User: This site asks a binder to cover greasy helical side chains, some charges and an adjoining loop all at once. The target is the pentacotripeptide-repeat region of a PRORP domain-containing protein from cotton (Gossypium), and the binder is a nanobody, numbered sequentially.

Target: MLKGLCKTGNTGRAVRFLRLMESRGYEPNIVAYNTILDCLCKNGLLKEALDLFSEVKVKGIRPDIFTYTCLIHGMCFGPAGGGNKAFE

Starting nanobody: QVQLQESGGGLVQAGESLRLSCAASGGTDSLLGMGWFRQAPGKEREFVASIIIEIELTYAMDFVKGRFTISRDNSKNTLYLQMNSLKPEDTAVYYCAAADENGRRRRYNDADYWGQGTQVTVSS

Backbone model:
């Protein structure tokens, strides 16, 4: 679900789905956050990605290497694959 | 409007070190990240290293890892690139770059602001 929404550029719907999960009593794990972070970064939404990352830290969820790799790529400064590459 | 000014380039021998500086001025409070790119004659500009300012997350490409260190002085809004063990293939114009929180969707290896570049030449 989240991955499919991200591939189609539906970042707003992906975030709302995450919030729906939380409202139903599910606590998102790092995998769920990483999926949305990757989506935001690939669509050039770095500010939104950093805001979401701040939430991960506030909730005490431990970031992993994929988390940081997503943020680096979201700068469009990292290795190949930033921006809209996922939609080719 | 953010302005970036590089300094510290020059001519050095292989194996020596240089430290590049990039002073940022203007509306710098909206910057999310800064980084270094380089462009050798006849080649495409390539990413070297970056820092995400708020979380102080640094990254450097494998071809410079262990040799180049990126850092930033928040009090001076200055980005640094310490370049050790320089090789002739490091010869290029080095550009400071920055990403703004209000920036539009960016393509691969792009940024919202660029400096004019500083030449680094490493002789064998």
């Amino acid at each position: 679900m989240l991955k499919g929404l991200c591939k189609t550029g539906n970042t707003g719907r992906a975030v709302r789905f995450l919030r729906l999960m939380e409202s139903r009593g599910y606590e998102p794990n790092i995998v769920a956050y990483n999926t949305i972070l990757d989506c935001l970064c690939k669509n050039g939404l770095l500010k939104e990605a950093l805001d979401l990352f701040s939430e991960v830290k506030v909730k005490g969820i431990r970031p992993d290497i994929f988390t940081y790799t997503c943020l680096i790529h979201g700068m469009c400064f990292g290795p190949a694959g930033g921006g809209n590459k996922a939609f080719e | 409007q953010v302005q970036l000014q590089e300094s510290g380039g020059g001519l050095v021998q292989a194996g020596e070190s240089l430290r590049l500086s990039c002073a940022a001025s203007g509306g710098t409070d909206s910057l999310l990240g800064m980084g270094w790119f380089r462009q050798a004659p006849g080649k495409e500009r390539e990413f070297v290293a970056s820092i995400i300012i708020e979380i102080e997350l640094t990254y450097a490409m494998d071809f410079v890892k262990g040799r180049f260190t990126i850092s930033r002085d928040n009090s001076k809004n200055t980005l640094y690139l310490q370049m050790n063990s320089l090789k002739p293939e490091d010869t290029a114009v080095y550009y400071c770059a920055a990403a703004d929180e209000n920036g539009r969707r960016r393509r691969y290896n792009d940024a919202d602001y660029w400096g004019q570049g500083t030449q680094v030449t490493v002789s064998s």

What holds them together?

Advisor: The binder's CDR1 and CDR2 lie against the target's helices, while framework and CDR3 residues gather around the target's loop at F77. All structures and binding changes here are computed, not measured.

User: How does L57I fare against the starting design?

Advisor: It is predicted to fare far worse. The binder's L57, in CDR2, rests against the target's Y68 and I72, whereas the isoleucine variant has no reliable placement. Both residues are hydrophobic, so shape probably matters.

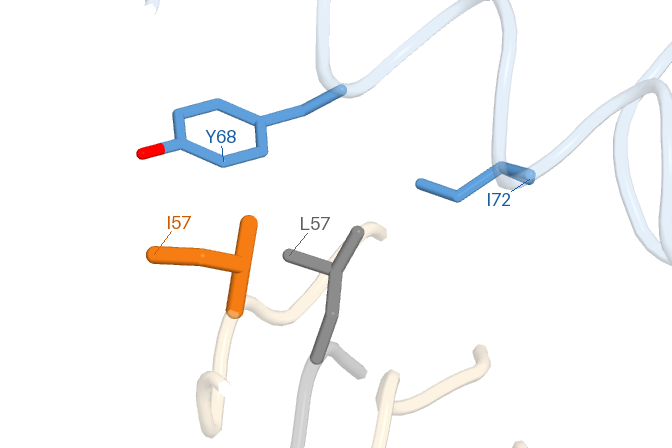
L57I beside target Y68 and I72, with the old side chain gray, the new one orange and target residues blue. These views use one predicted model apiece and draw its polar contacts as dashes; the description keeps to bonds found in a majority of the models.

User: How does binding shift, if at all, with G33W+M34V+S50I?

Advisor: Predicted binding drops sharply. The binder's G33 and M34, in CDR1, graze target M75 and F77, and its S50, in CDR2, lies against F77. The variant docks uncertainly, and no single substitution can be blamed.

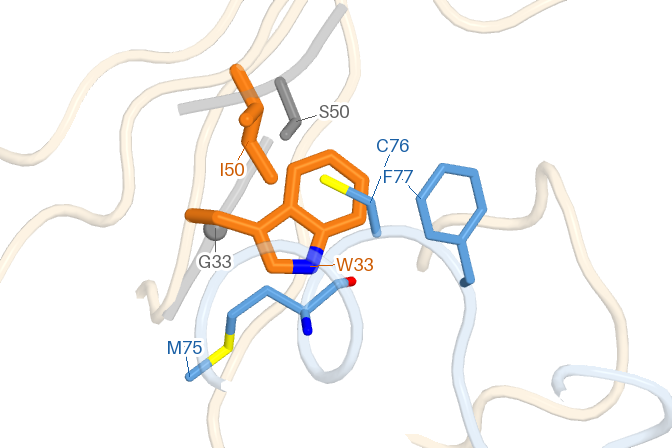
S50I and G33W near target M75, C76 and F77.

User: Is G35V a stronger binder or a weaker one?

Advisor: A weaker one, by prediction. Glycine in CDR1 just brushes target F77, and valine leaves the pose unsettled, perhaps by crowding that ring.

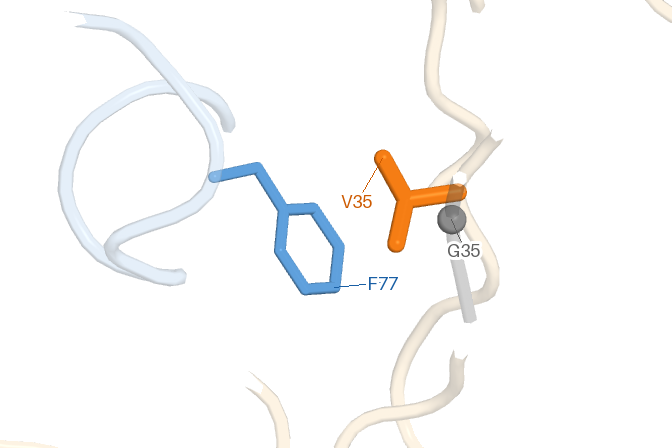
G35V near target F77.

User: How does A98H compare?

Advisor: Far worse in the model. This CDR3 alanine scarcely reaches target F77, and histidine yields no dependable complex. So slight a contact does not explain the loss.

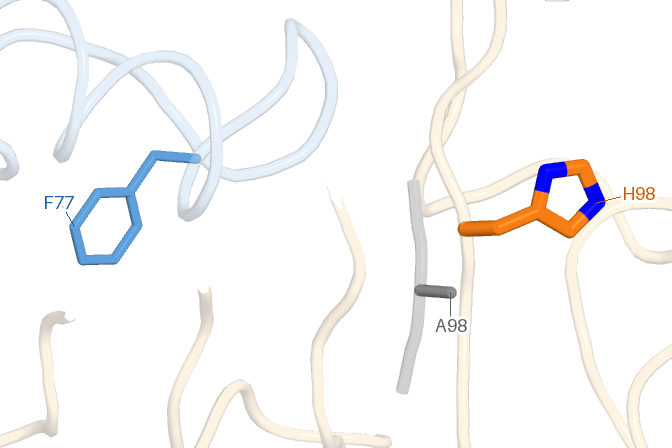
A98H near target F77.

User: Does binding move with L32A+L57M+D110E?

Advisor: It is expected to fall. The binder's L32, in CDR1, covers target L46, K47 and L50, its L57 meets Y68 and I72, and its D110, in CDR3, hydrogen-bonds backbone to backbone with C76. The variant's placement is uncertain, and the effects cannot be separated.

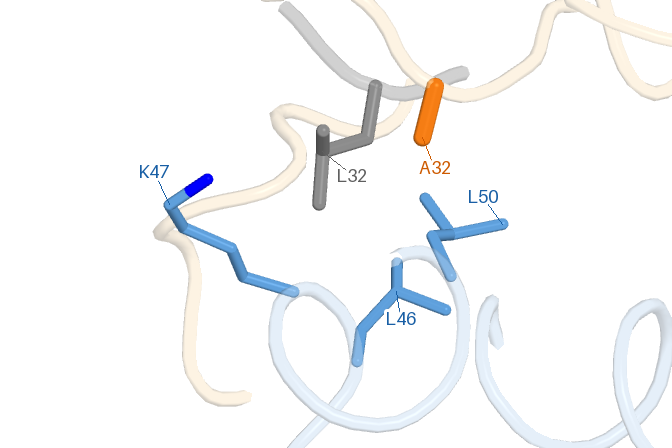
L32A beside target L46, K47 and L50.

User: Is A99Y stronger or weaker?

Advisor: Much weaker, as computed. This CDR3 alanine already sits against target F77, so tyrosine plausibly lacks room. No trustworthy pose emerges.

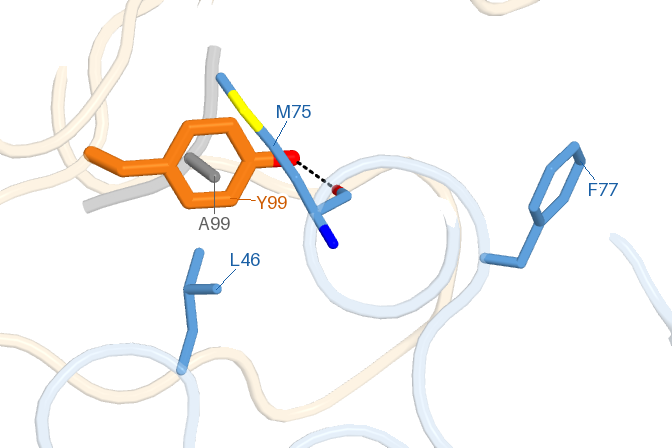
A99Y with target L46, M75 and F77.

User: How does G35R fare?

Advisor: Far worse, the model predicts. Glycine's light touch on target F77 gives way to uncertain docking. As with valine, added bulk may be the trouble.

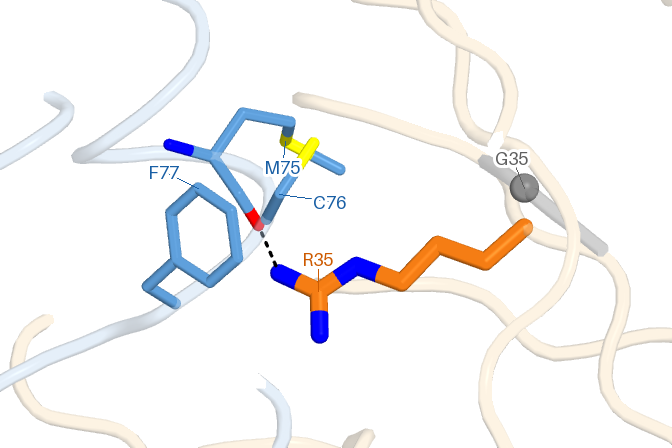
G35R near target M75, C76 and F77.

User: What happens to binding with S50Y?

Advisor: Predicted binding falls steeply. The binder's small serine adjoins target F77, and tyrosine gives no settled complex, possibly because the rings compete for space.

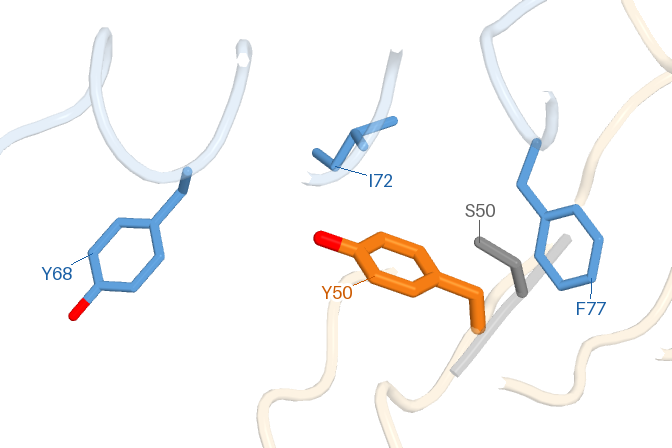
S50Y with target Y68, I72 and F77.

User: Is Y108F stronger or weaker?

Advisor: Neither; it is predicted to bind about equally, so the starting sequence remains the working design. In CDR3, phenylalanine keeps tyrosine's contacts with target P79 and A80 and adds G78, suggesting the hydroxyl contributes little here.

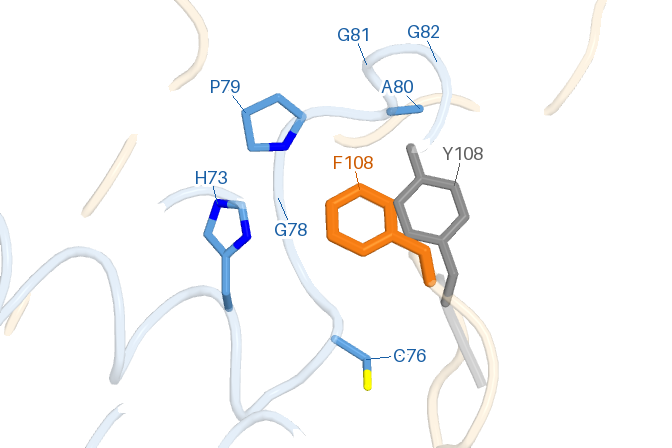
Y108F beside target G78, P79 and A80.

User: How does G33L do?

Advisor: Worse, by prediction. Glycine skims target M75 and F77, while leucine leaves the pose in doubt. A greasy side chain apparently does not suit this spot.

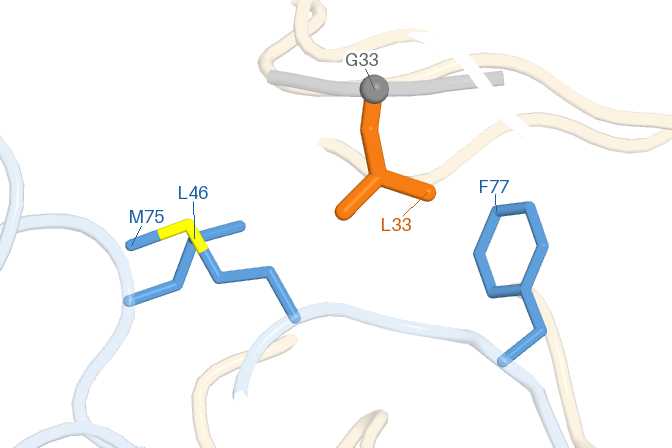
G33L near target L46, M75 and F77.

User: Does E54R shift binding?

Advisor: Upward in the model, and it joins the working design. The binder's CDR2 glutamate hardly reaches target L50. Arginine lies along L50, hydrogen-bonds to its backbone and to target S54, and forms a salt bridge with D51. Turning a like charge into an opposite one near D51 probably helps. The binder's N109 also gains a backbone bond with target F77.

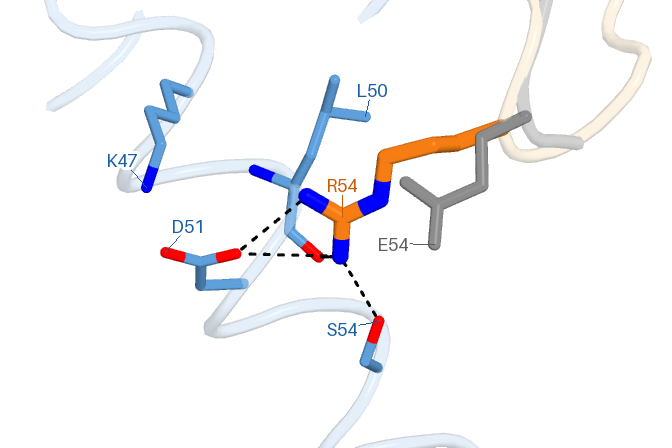
E54R beside target L50, D51 and S54.

User: Is G33N stronger or weaker than that working design?

Advisor: Stronger, as predicted, and it is carried forward. Where glycine made only glancing contact, asparagine nestles against target C76 and F77 and hydrogen-bonds to their backbones. Leucine is similar in size, so the polar amide likely makes the difference. The pose moves: binder S50 gains a hydrogen bond to F77's backbone and N109 loses its own, while binder L57 and Y59 reach target L71 and M75, respectively.

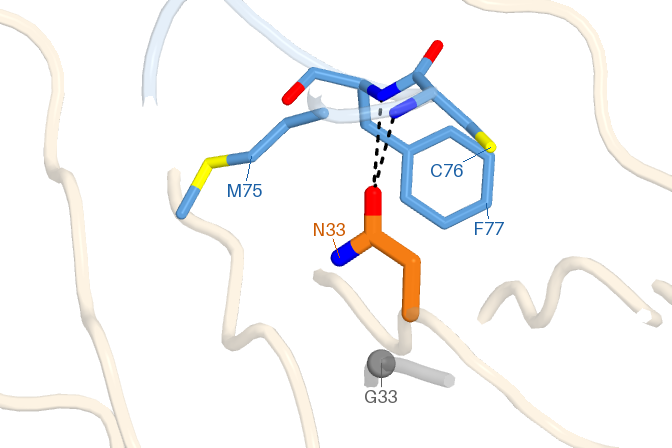
G33N beside target M75, C76 and F77.

User: How does L32V fare?

Advisor: Far worse, by the computation. Leucine now contacts target L46 and K47, but the shorter valine only grazes L46. The binder repositions, and its N33 trades the bonds to target C76 and F77 for one to M75. Reach here may help hold CDR1 in place.

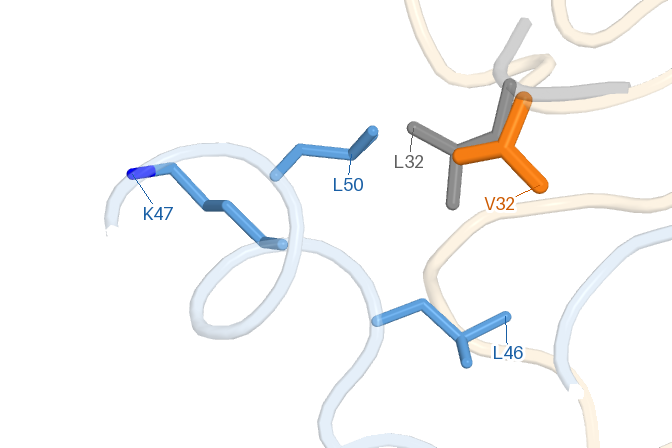
L32V with target L46, K47 and L50.

User: How does binding respond to L32I+E56G+Y108Q?

Advisor: It is predicted to rise, and all three enter the working design. Isoleucine keeps target L46 and K47 and regains L50. Binder position 56, in CDR2, has no lasting contact before or after. Tyrosine at 108 had come to span target G78, P79, A80 and N84, bonding to G78's backbone; glutamine touches G78 and bonds to M75's backbone instead. No one substitution can take the credit.

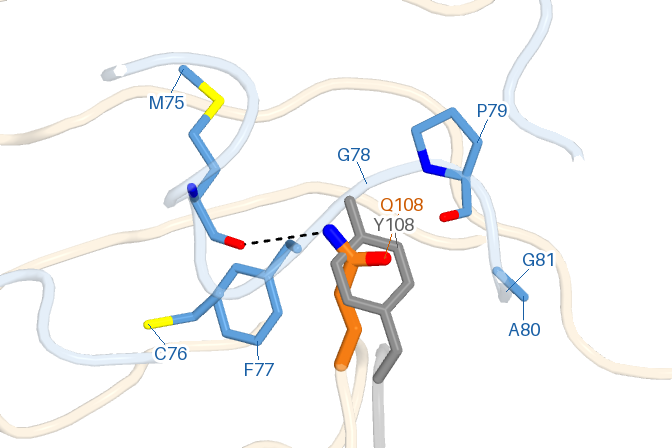
Y108Q beside the target loop from M75 to G81.

User: Is M34L stronger or weaker?

Advisor: Neither; predicted binding is about level, so methionine stays. Both residues merely brush target F77.

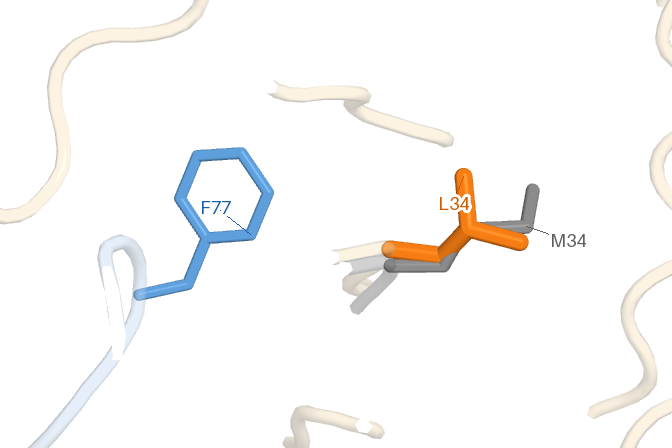
M34L near target F77.

User: How does I32L+Q108E+A111P compare?

Advisor: It is expected to fare worse. Leucine loses target L50. Glutamate gives up glutamine's bond to target M75 for a backbone bond with G78 and contact with P79. Proline, in CDR3, meets target F77 as alanine did. The pose changes and binder N33 lets go of the C76 and F77 backbones, which may explain the loss, though the responsible substitution is unclear.

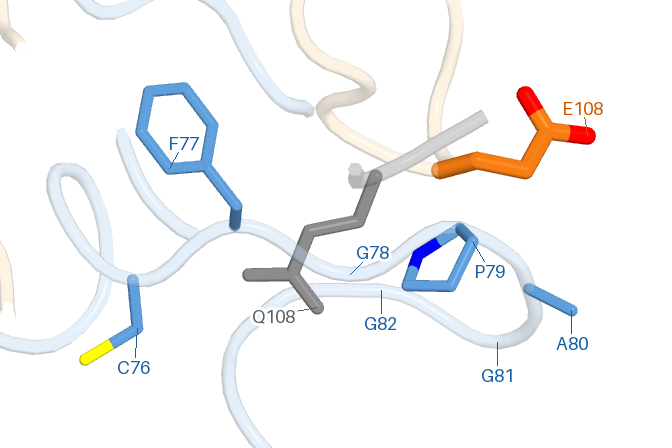
Q108E beside the target loop from C76 to G82.

User: Does N33G move binding?

Advisor: Far downward, the model says. Glycine loses asparagine's hydrogen bonds to target C76 and F77. Binder S50's bond to F77 goes too, as do the contacts of I32 with target K47 and L57 with target L71. Binder Q108 gains a bond to target G78, but asparagine appears to organize much of the interface.

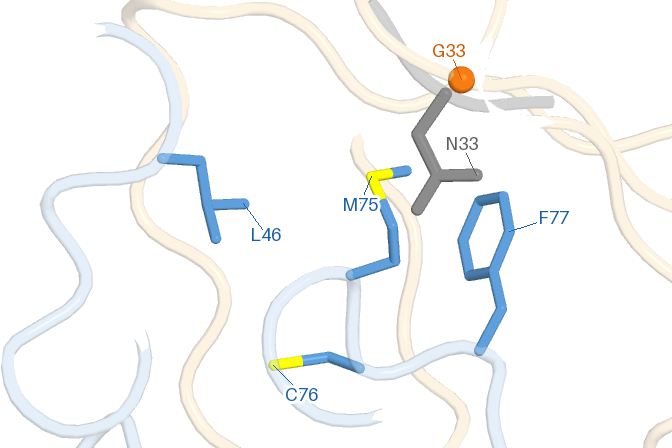
N33G with target M75, C76 and F77.

User: Is L57Y+D110T+A111G stronger or weaker?

Advisor: Much weaker, by prediction. Binder L57 fits against target Y68, L71 and I72, A111 rests on F77, and D110 now just skirts that ring. The variant has no convincing pose, so the individual effects stay unknown.

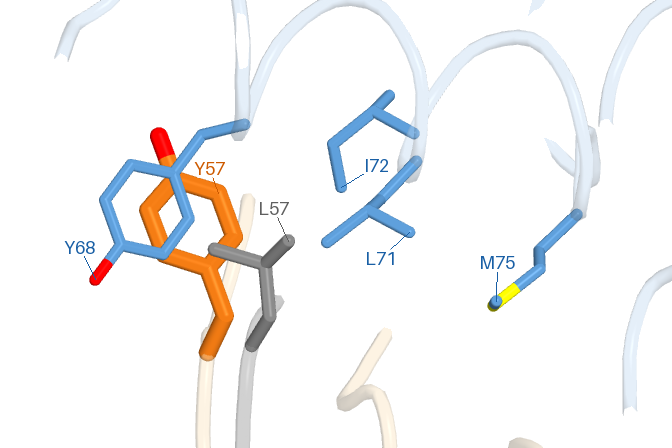
L57Y with target Y68, L71, I72 and M75.

User: How does G35Q fare?

Advisor: Far worse in the prediction. Glycine grazes target F77, but glutamine finds no stable partner. The binder shifts, its I32 leaving target K47 and L50 and its N33 losing the bond to C76. Greasy, charged and neutral polar replacements all lose here, which suggests a lack of room.

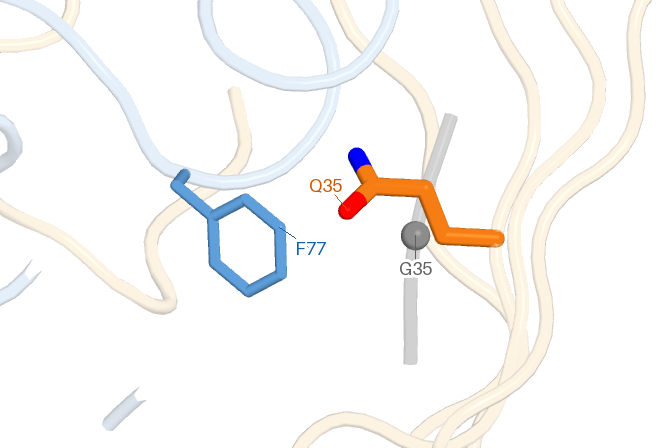
G35Q near target F77.

User: Which design comes out best overall?

Advisor: The one carrying L32I+G33N+E54R+E56G+Y108Q. It is predicted to bind far better than the start, and its interface is modelled with confidence.

Final nanobody: QVQLQESGGGLVQAGESLRLSCAASGGTDSLINMGWFRQAPGKEREFVASIIIRIGLTYAMDFVKGRFTISRDNSKNTLYLQMNSLKPEDTAVYYCAAADENGRRRRQNDADYWGQGTQVTVSS

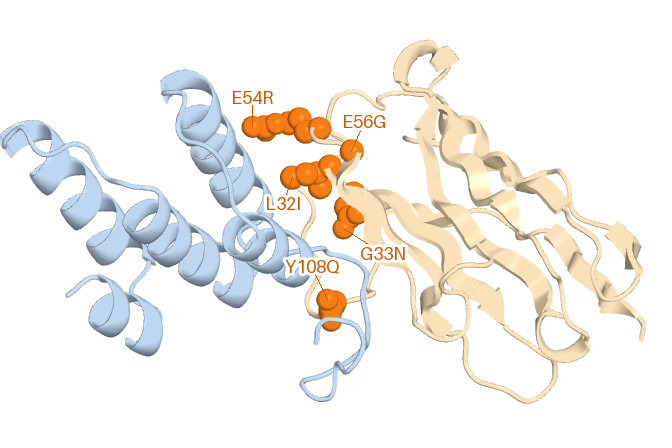
The final complex, with the target pale blue, the binder pale orange and side chains that differ from the start as orange spheres.

User: What does this target want from a binder?

Advisor: The predictions favor a snug pocket around target F77, lined by the binder's aromatic F37 and F47 and its small S50, A97, A99 and A111. Nearby, they favor hydrogen bonds to the loop's backbone, above all from asparagine at binder position 33. Glutamine at 108 bonds to that backbone too, though its separate benefit is untested.

On the helices, they favor hydrophobic side chains of matching shape: isoleucine or leucine at binder position 32 against target L46, K47 and L50, and leucine at 57 against Y68, L71 and I72, with the binder's I52, I55 and Y59 extending the cover. Arginine at 54 complements the target's D51.

They disfavor enlarging binder G35, placing bulky rings at 50, 98 or 99, using glycine or a greasy residue at 33, shortening 32 to valine, and swapping L57 for isoleucine.